The target is a DUF3562 domain-containing protein from Mycobacteriaceae.

Target sequence: MLKIDEGEQIANVQDRLMKRFTDVPAEQVSATVAQAHKHFITSTVRDYVALLVERRAHAELQASLHRRG

Starting binder sequence: SMKEILFALIKFIDRVAEERGYDDEEVGNELVEKIVMEAANKSYEEALKIIKNVFDEFIEKAKSEKQKKFFKELKEEVVEEFKELVEKAENQ

Backbone model:
């Protein structure tokens, strides 16, 4: 059984997005992920939080590049 | 597993919404997130009921006839996609 805690899951999300969005400062990537993570702070079902956090953060980072570009 | 099915369903929903020009991202996010959170840890039969009920809620509260039509059409397609994903999972 390979279940990891939510904090480690969020760290993995940050690492994946930093590697994908190399043109975005790492601090901005982590701030975007943290904001998305706060969106789910009141959720009682935690098993899908990292997946949904990554979905929101990926979309926001992609939109921020289009606004700059 | 249910997690894999819901992940695939989310990608399907996002693809259809993009193809049809749906642009209210916050309402779309609310729909997707509610489906996932309520269907998590449920049987496939219960998850299907939840998917239908969540869509019916969004259809009822839709802000325009265009949005209502979008959710009615999406509901039918998402229900069919979920059934296909479940059938595929049960045959493996």
């Amino acid at each position: 059984m390979l279940k990891i805690d939510e904090g480690e899951q969020i760290a993995n999300v940050q690492d994946r997005l930093m590697k994908r969005f190399t043109d975005v400062p790492a601090e901005q990537v982590s701030a975007t992920v943290a904001q998305a993570h706060k969106h789910f702070i009141t959720s009682t079902v935690r098993d899908y939080v990292a997946l949904l956090v990554e979905r929101r953060a990926h979309a926001e980072l992609q939109a921020s590049l289009h606004r700059r570009g | 597993s249910m997690k894999e099915i819901l992940f695939a369903l989310i990608k399907f929903i996002d693809r259809v919404a993009e193809e049809r020009g749906y642009d209210d991202e916050e309402v779309g996010n609310e729909l997707v997130e509610k489906i996932v959170m309520e269907a998590a840890n449920k049987s496939y039969e219960e998850a299907l009921k939840i998917i239908k009920n969540v869509f019916d809620e969004f259809i009822e509260k839709a802000k325009s006839e265009k949005q209502k039509k979008f959710f009615k059409e999406l509901k039918e397609e998402v229900v069919e996609e979920f059934k296909e994903l479940v059938e595929k999972a049960e045959n493996q």

All structures and binding effects here are computed predictions, not laboratory measurements.

Problem: Val27, in the binder's second helix, has no lasting contact with the target. What does V27A do to the strength of the complex?

Solution: Strengthens it, in the prediction, making this variant the current lead. Ala27 makes no contact either, but binder Glu25 gains a hydrogen bond to target His58, and binder Asn29 gains one to the backbone of target Arg55 while leaving Arg56. The smaller side chain may let the helix settle differently.

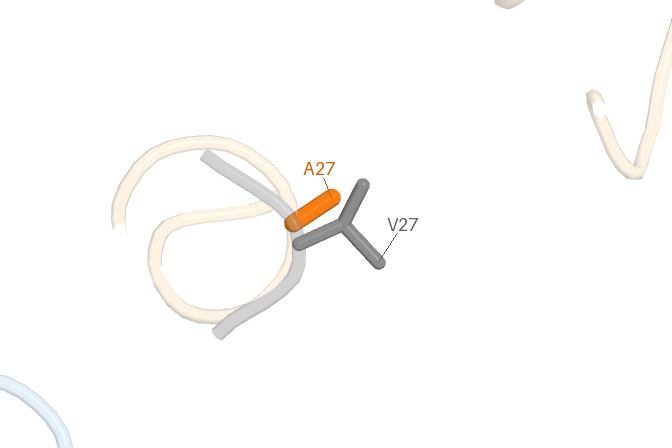
V27A, with the old side chain in gray overlaid on the new pose and the new one in orange; target residues, blue in close-ups, are too distant to appear. Throughout, dashed lines are the polar contacts of just the one model drawn; some don't hold up in repeat predictions, and the text doesn't count them.

Problem: In the current lead, Glu26 of helix 2 has no stable partner on the target. Does the E26R variant bind more tightly?

Solution: Yes, tighter binding is predicted, and the swap is kept. Arg26 forms a salt bridge with target Glu60. Pairing opposite charges probably outweighs having the target's positive Arg67 nearby.

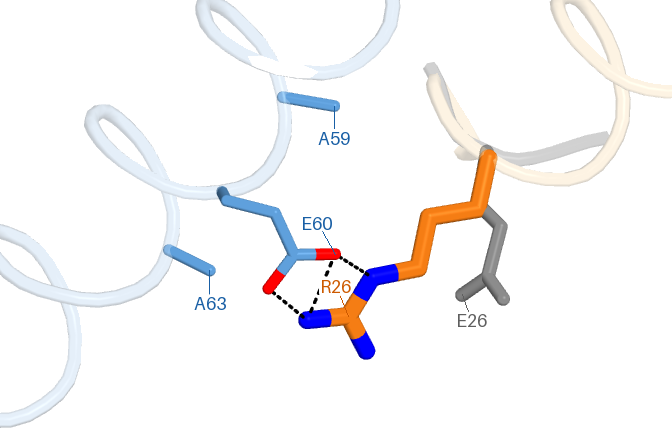
E26R with target Ala59, Glu60 and Ala63.

Problem: Binder Phe12, in helix 1, does not engage the target. Is F12Y worth making?

Solution: Not for binding; no change is expected, so the lead stands. Tyr12's added hydroxyl finds no partner on the target.

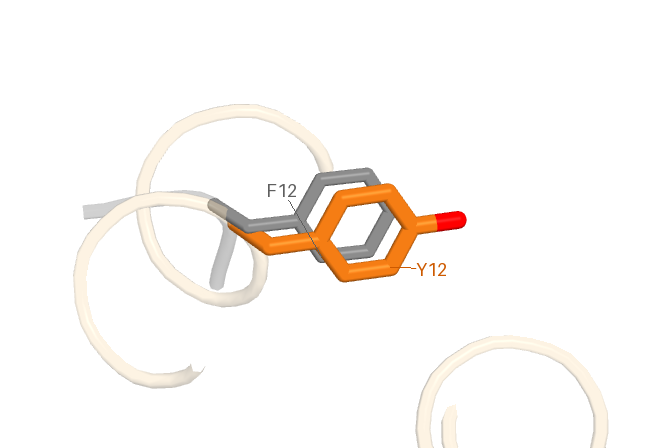
F12Y, with no target residue near enough to draw.

Problem: Binder Phe7 (helix 1) rests against target Tyr48 and Leu51, Met37 (helix 2) against target Phe40, Ser43 and Val45, and loop residue Asn41 grazes target Val45. What does F7V+M37L+N41K do to the complex?

Solution: It is predicted to strengthen it, and all three swaps carry forward. Val7 only brushes Leu51, Leu37 nestles among Phe40, Val45 and Leu52, and Lys41 lies against Val45. Binder Lys3 also gains a hydrogen bond to the backbone of target Asp47. Branched leucine and lysine's long stem may suit this hydrophobic patch, but no single swap can be credited.

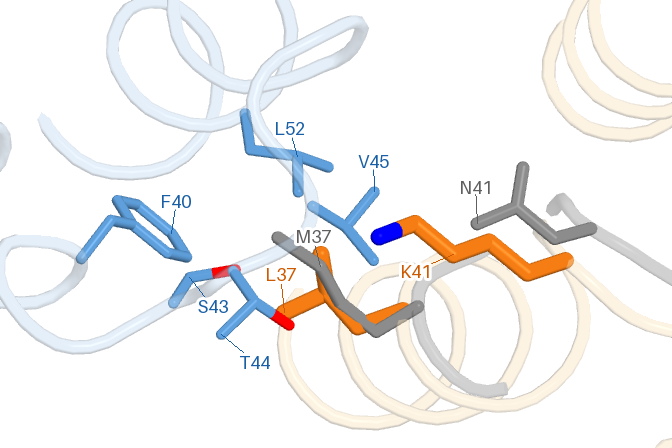
M37L+N41K with target Phe40, Ser43, Thr44, Val45 and Leu52.

Problem: Binder Gly28, in helix 2, makes no regular target contact. Does the G28Y variant bind more tightly than the current lead?

Solution: No, about as tightly in the model, so it is not adopted. Tyr28 just reaches target Arg55, while binder Glu25, Asn29 and Val32 each lose a contact with target His58 or Arg55. The ring seems to bring no net benefit.

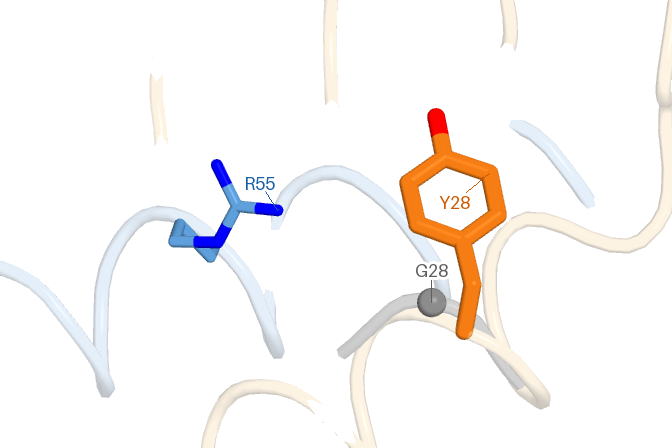
G28Y with target Arg55.

Problem: Binder Val7 brushes target Leu51, Arg15 in helix 1 is free of the target, and Asn29 in helix 2 lies along target Arg55, hydrogen bonding to its side chain and backbone. Is V7F+R15K+N29D worth making?

Solution: Probably not; binding is predicted to fall sharply, and the lead stays. Phe7 regains target Tyr48, Lys15 touches nothing, and Asp29 trades the asparagine's contacts for a salt bridge to Arg55. Binder Glu25 loses target His58. Aspartate lacks asparagine's hydrogen bond donor, which may matter, though the swaps are not separated.

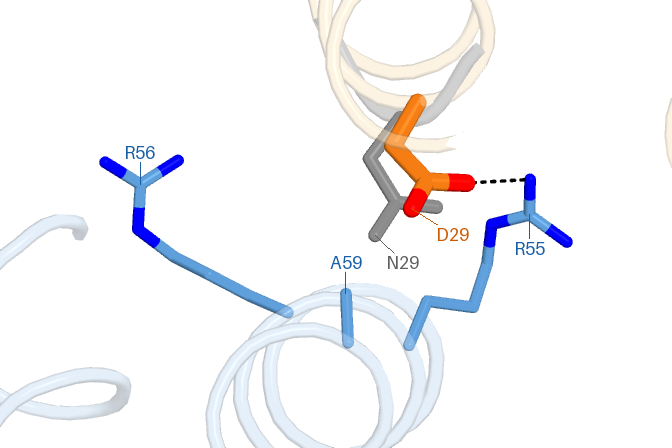
N29D with target Arg55, Arg56 and Ala59.

Problem: Ser64 sits in a binder loop, out of contact with the target. What does S64T do to the strength of the complex?

Solution: Nothing notable is predicted, and Ser64 stays. Threonine's extra methyl group has no target surface to meet.

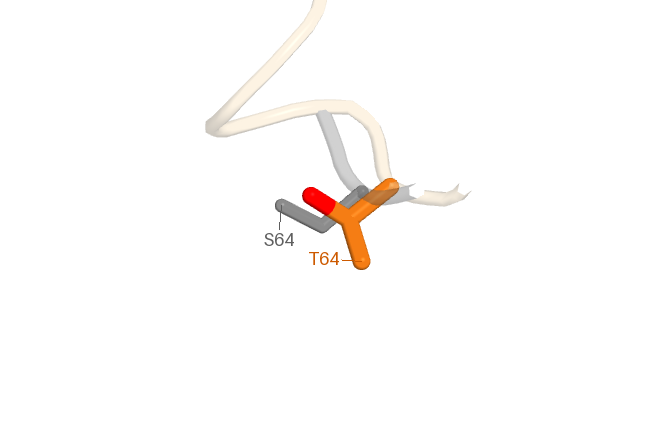
S64T, with no target residue in range.

Problem: Binder Ser43 is another loop residue without a target partner. Does the S43K variant bind more tightly?

Solution: No, it is expected to bind about as tightly, and the lead is unchanged. Even the long, charged lysine finds no lasting contact.

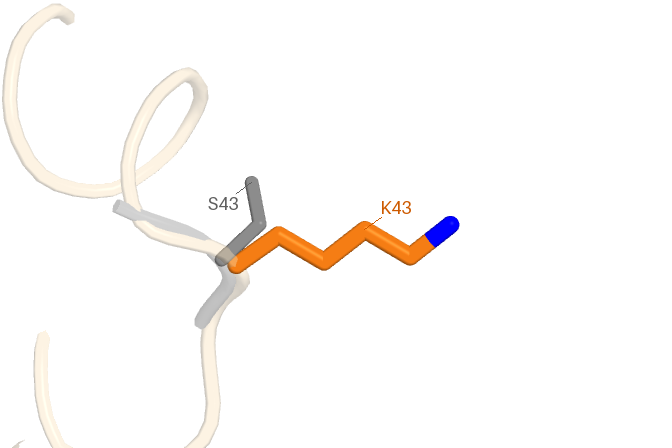
S43K, with no target residue close by.

Problem: Binder Val32, in helix 2, leans against target Arg55. Is V32W worth making?

Solution: Probably not; a large drop in binding is predicted, so valine stays. Trp32 holds no contact with the target, and binder Lys41 loses target Val45. The bulky ring may not fit here and could unsettle the helix's position.

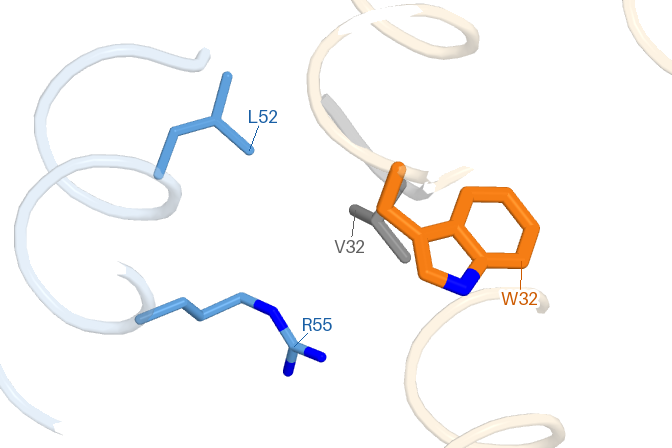
V32W with target Leu52 and Arg55.

Problem: Binder Ala40, at the end of helix 2, sits against target Val45 and Tyr48. What does A40G do to the complex?

Solution: Weakens it, by prediction, and alanine is retained. Gly40 loses Val45 and scarcely reaches Tyr48. The methyl group probably fills a small hydrophobic space, and glycine also tends to loosen helices.

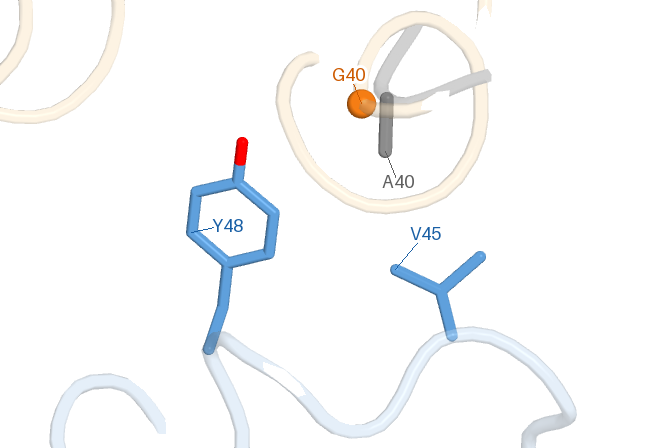
A40G with target Val45 and Tyr48.

Problem: Binder Ile10, in helix 1, lightly touches target Leu51 and Arg55, while Gly28 has no partner. Does the I10T+G28Y variant bind more tightly than the current lead?

Solution: Yes, more tightly in the model, and it becomes the lead. Thr10 keeps the same light contacts and Tyr28 grazes Arg55. Binder Arg26 now lies against target Ala59 and Ala63, and binder Val36 takes over from Glu33 against target Leu52. Since G28Y alone was neutral, I10T seems to contribute, alone or with the tyrosine, though its own contacts do not show how.

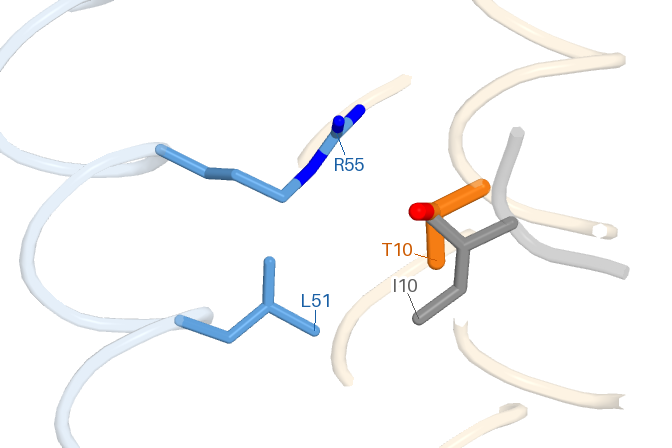
I10T with target Leu51 and Arg55.

Problem: In binder helix 1, Met2 skims target Tyr48 and Asp14 forms a salt bridge with target Arg55. In helix 2, Glu33 touches target Phe40 and pairs with Arg56. Is M2E+D14V+E33Y worth making?

Solution: Probably not; predicted binding falls steeply, and the lead holds. Glu2 still skims Tyr48, and Val14 rests on Arg55. Tyr33 meets target Phe40, Leu52 and Arg56, hydrogen bonding to the arginine's backbone. Both original salt bridges vanish, a plausible cause even though binder Glu25 picks up one with Arg55.

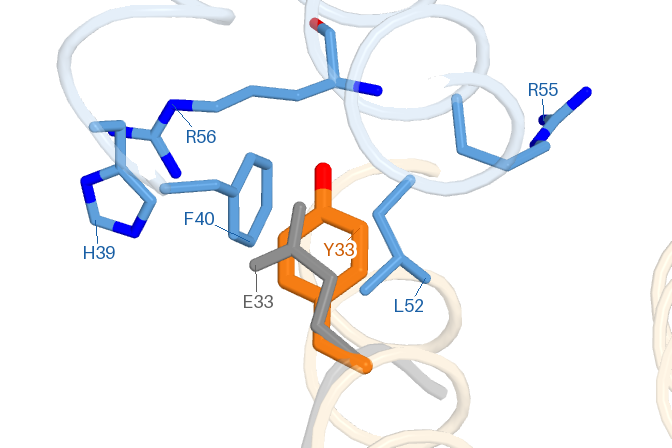
E33Y with target His39, Phe40, Leu52, Arg55 and Arg56.

Problem: Binder Glu25, early in helix 2, hydrogen bonds to target His58 and lies against it and Ala59. Binder Lys41 covers target Val45. What does E25Y+K41D do to the complex?

Solution: It greatly weakens the modelled complex, so neither swap is kept. Tyr25 touches target Ala59 and Gln62 but not His58, and the short Asp41 no longer reaches Val45. Either loss could contribute.

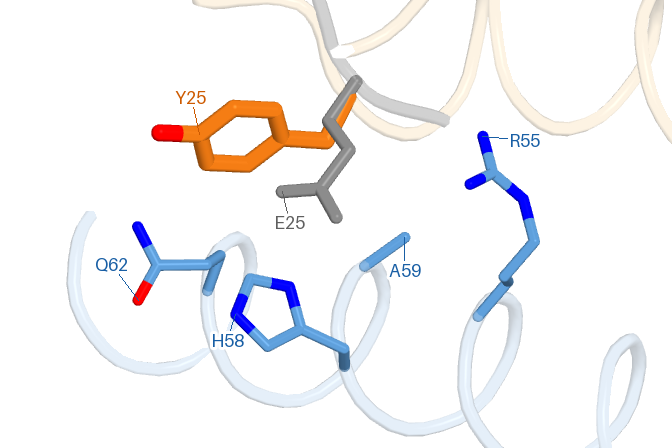
E25Y with target Arg55, His58, Ala59 and Gln62.

Problem: Binder Leu6, in helix 1, touches target Tyr48, Glu25 holds target His58 and Ala59, and Ala40 meets target Val45 and Tyr48. Does the L6I+E25I+A40D variant bind more tightly?

Solution: No, far less tightly by prediction, and it is set aside. Ile6 keeps Tyr48, but Ile25 retains only Ala59. Asp40 keeps its neighbors and hydrogen bonds to Tyr48, yet brings a negative charge near target Asp47, whose backbone loses its bond to binder Lys3. Repulsion and the loss of His58 are both plausible causes.

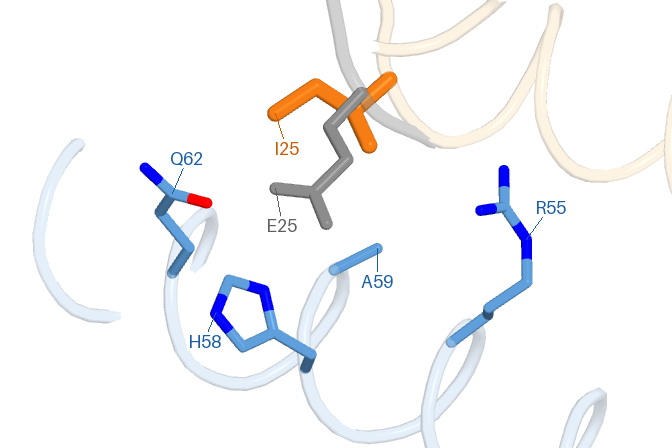
E25I with target Arg55, His58, Ala59 and Gln62.

Problem: Binder Glu25 contacts target His58 and Ala59. Is E25L worth making on its own?

Solution: Probably not; binding is predicted to fall, so glutamate remains. Leu25 touches target Ala59 and Gln62 but cannot hydrogen bond to His58. Tyrosine and isoleucine also lost the histidine, and this lone swap suggests that the polar contact matters.

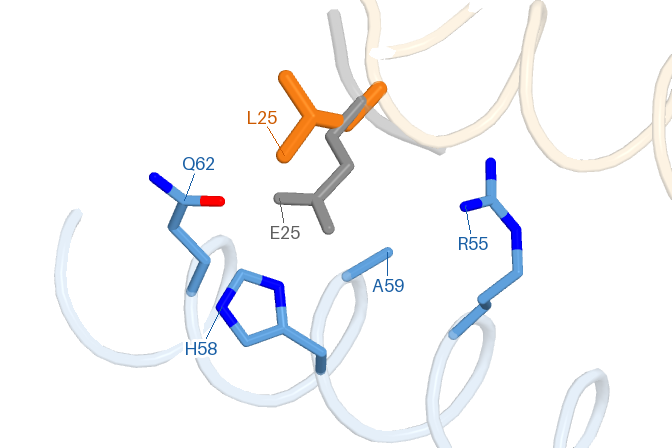
E25L with target Arg55, His58, Ala59 and Gln62.

Problem: Binder Val36, within helix 2, fits against target Tyr48 and Leu52. What does V36P do to the complex?

Solution: Weakens it severely in the prediction, and valine is kept. Pro36 touches the same residues, but binder Lys3 and Glu25 lose their hydrogen bonds to target Asp47 and His58. Proline lacks a backbone NH and probably distorts the helix, which a few new contacts from helix 1 do not offset.

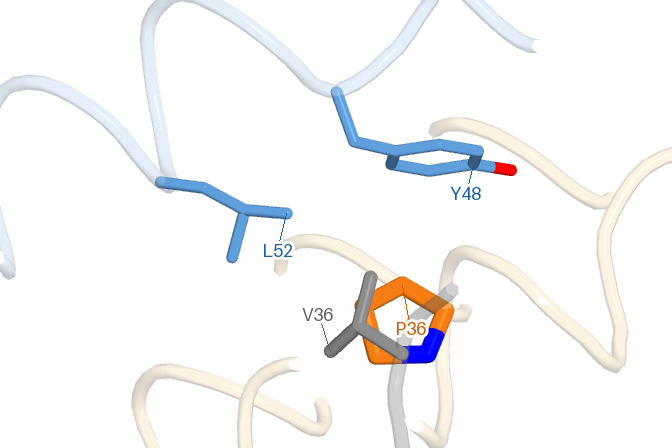
V36P with target Tyr48 and Leu52.

The best design carries F7V+I10T+E26R+V27A+G28Y+M37L+N41K and is predicted to bind far better than the start, with a confidently modelled interface.

Final binder sequence: SMKEILVALTKFIDRVAEERGYDDERAYNELVEKIVLEAAKKSYEEALKIIKNVFDEFIEKAKSEKQKKFFKELKEEVVEEFKELVEKAENQ

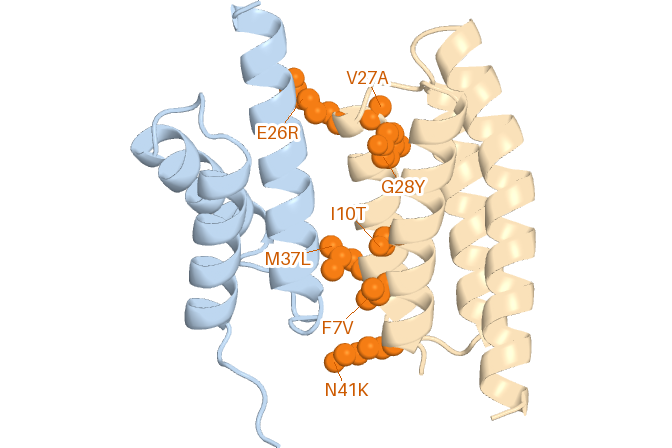
The final complex, with the target pale blue, the binder pale orange and side chains that differ from the start as orange spheres.

The predictions favor a binder whose intact second helix spans a hydrophobic patch and a charged stretch on this target. The patch, target Phe40, Val45, Tyr48 and Leu52, takes compact nonpolar side chains at binder Val36, Leu37 and Ala40, flanked by Lys3, Leu6 and Lys41.

Along the charged stretch, the predictions favor complementary partners: binder Asp14 and Asn29 for target Arg55, binder Glu33 for target Arg56, binder Glu25 for target His58, and binder Arg26 for target Glu60. Positions 27 and 32 do well with small nonpolar residues.

The predictions argue against proline at binder position 36, tryptophan at 32, glycine at 40 and hydrophobic replacements at 25. Less certainly, because these swaps came in groups, they also discourage removing the acids at 14 and 33 or placing aspartate at 29, 40 or 41.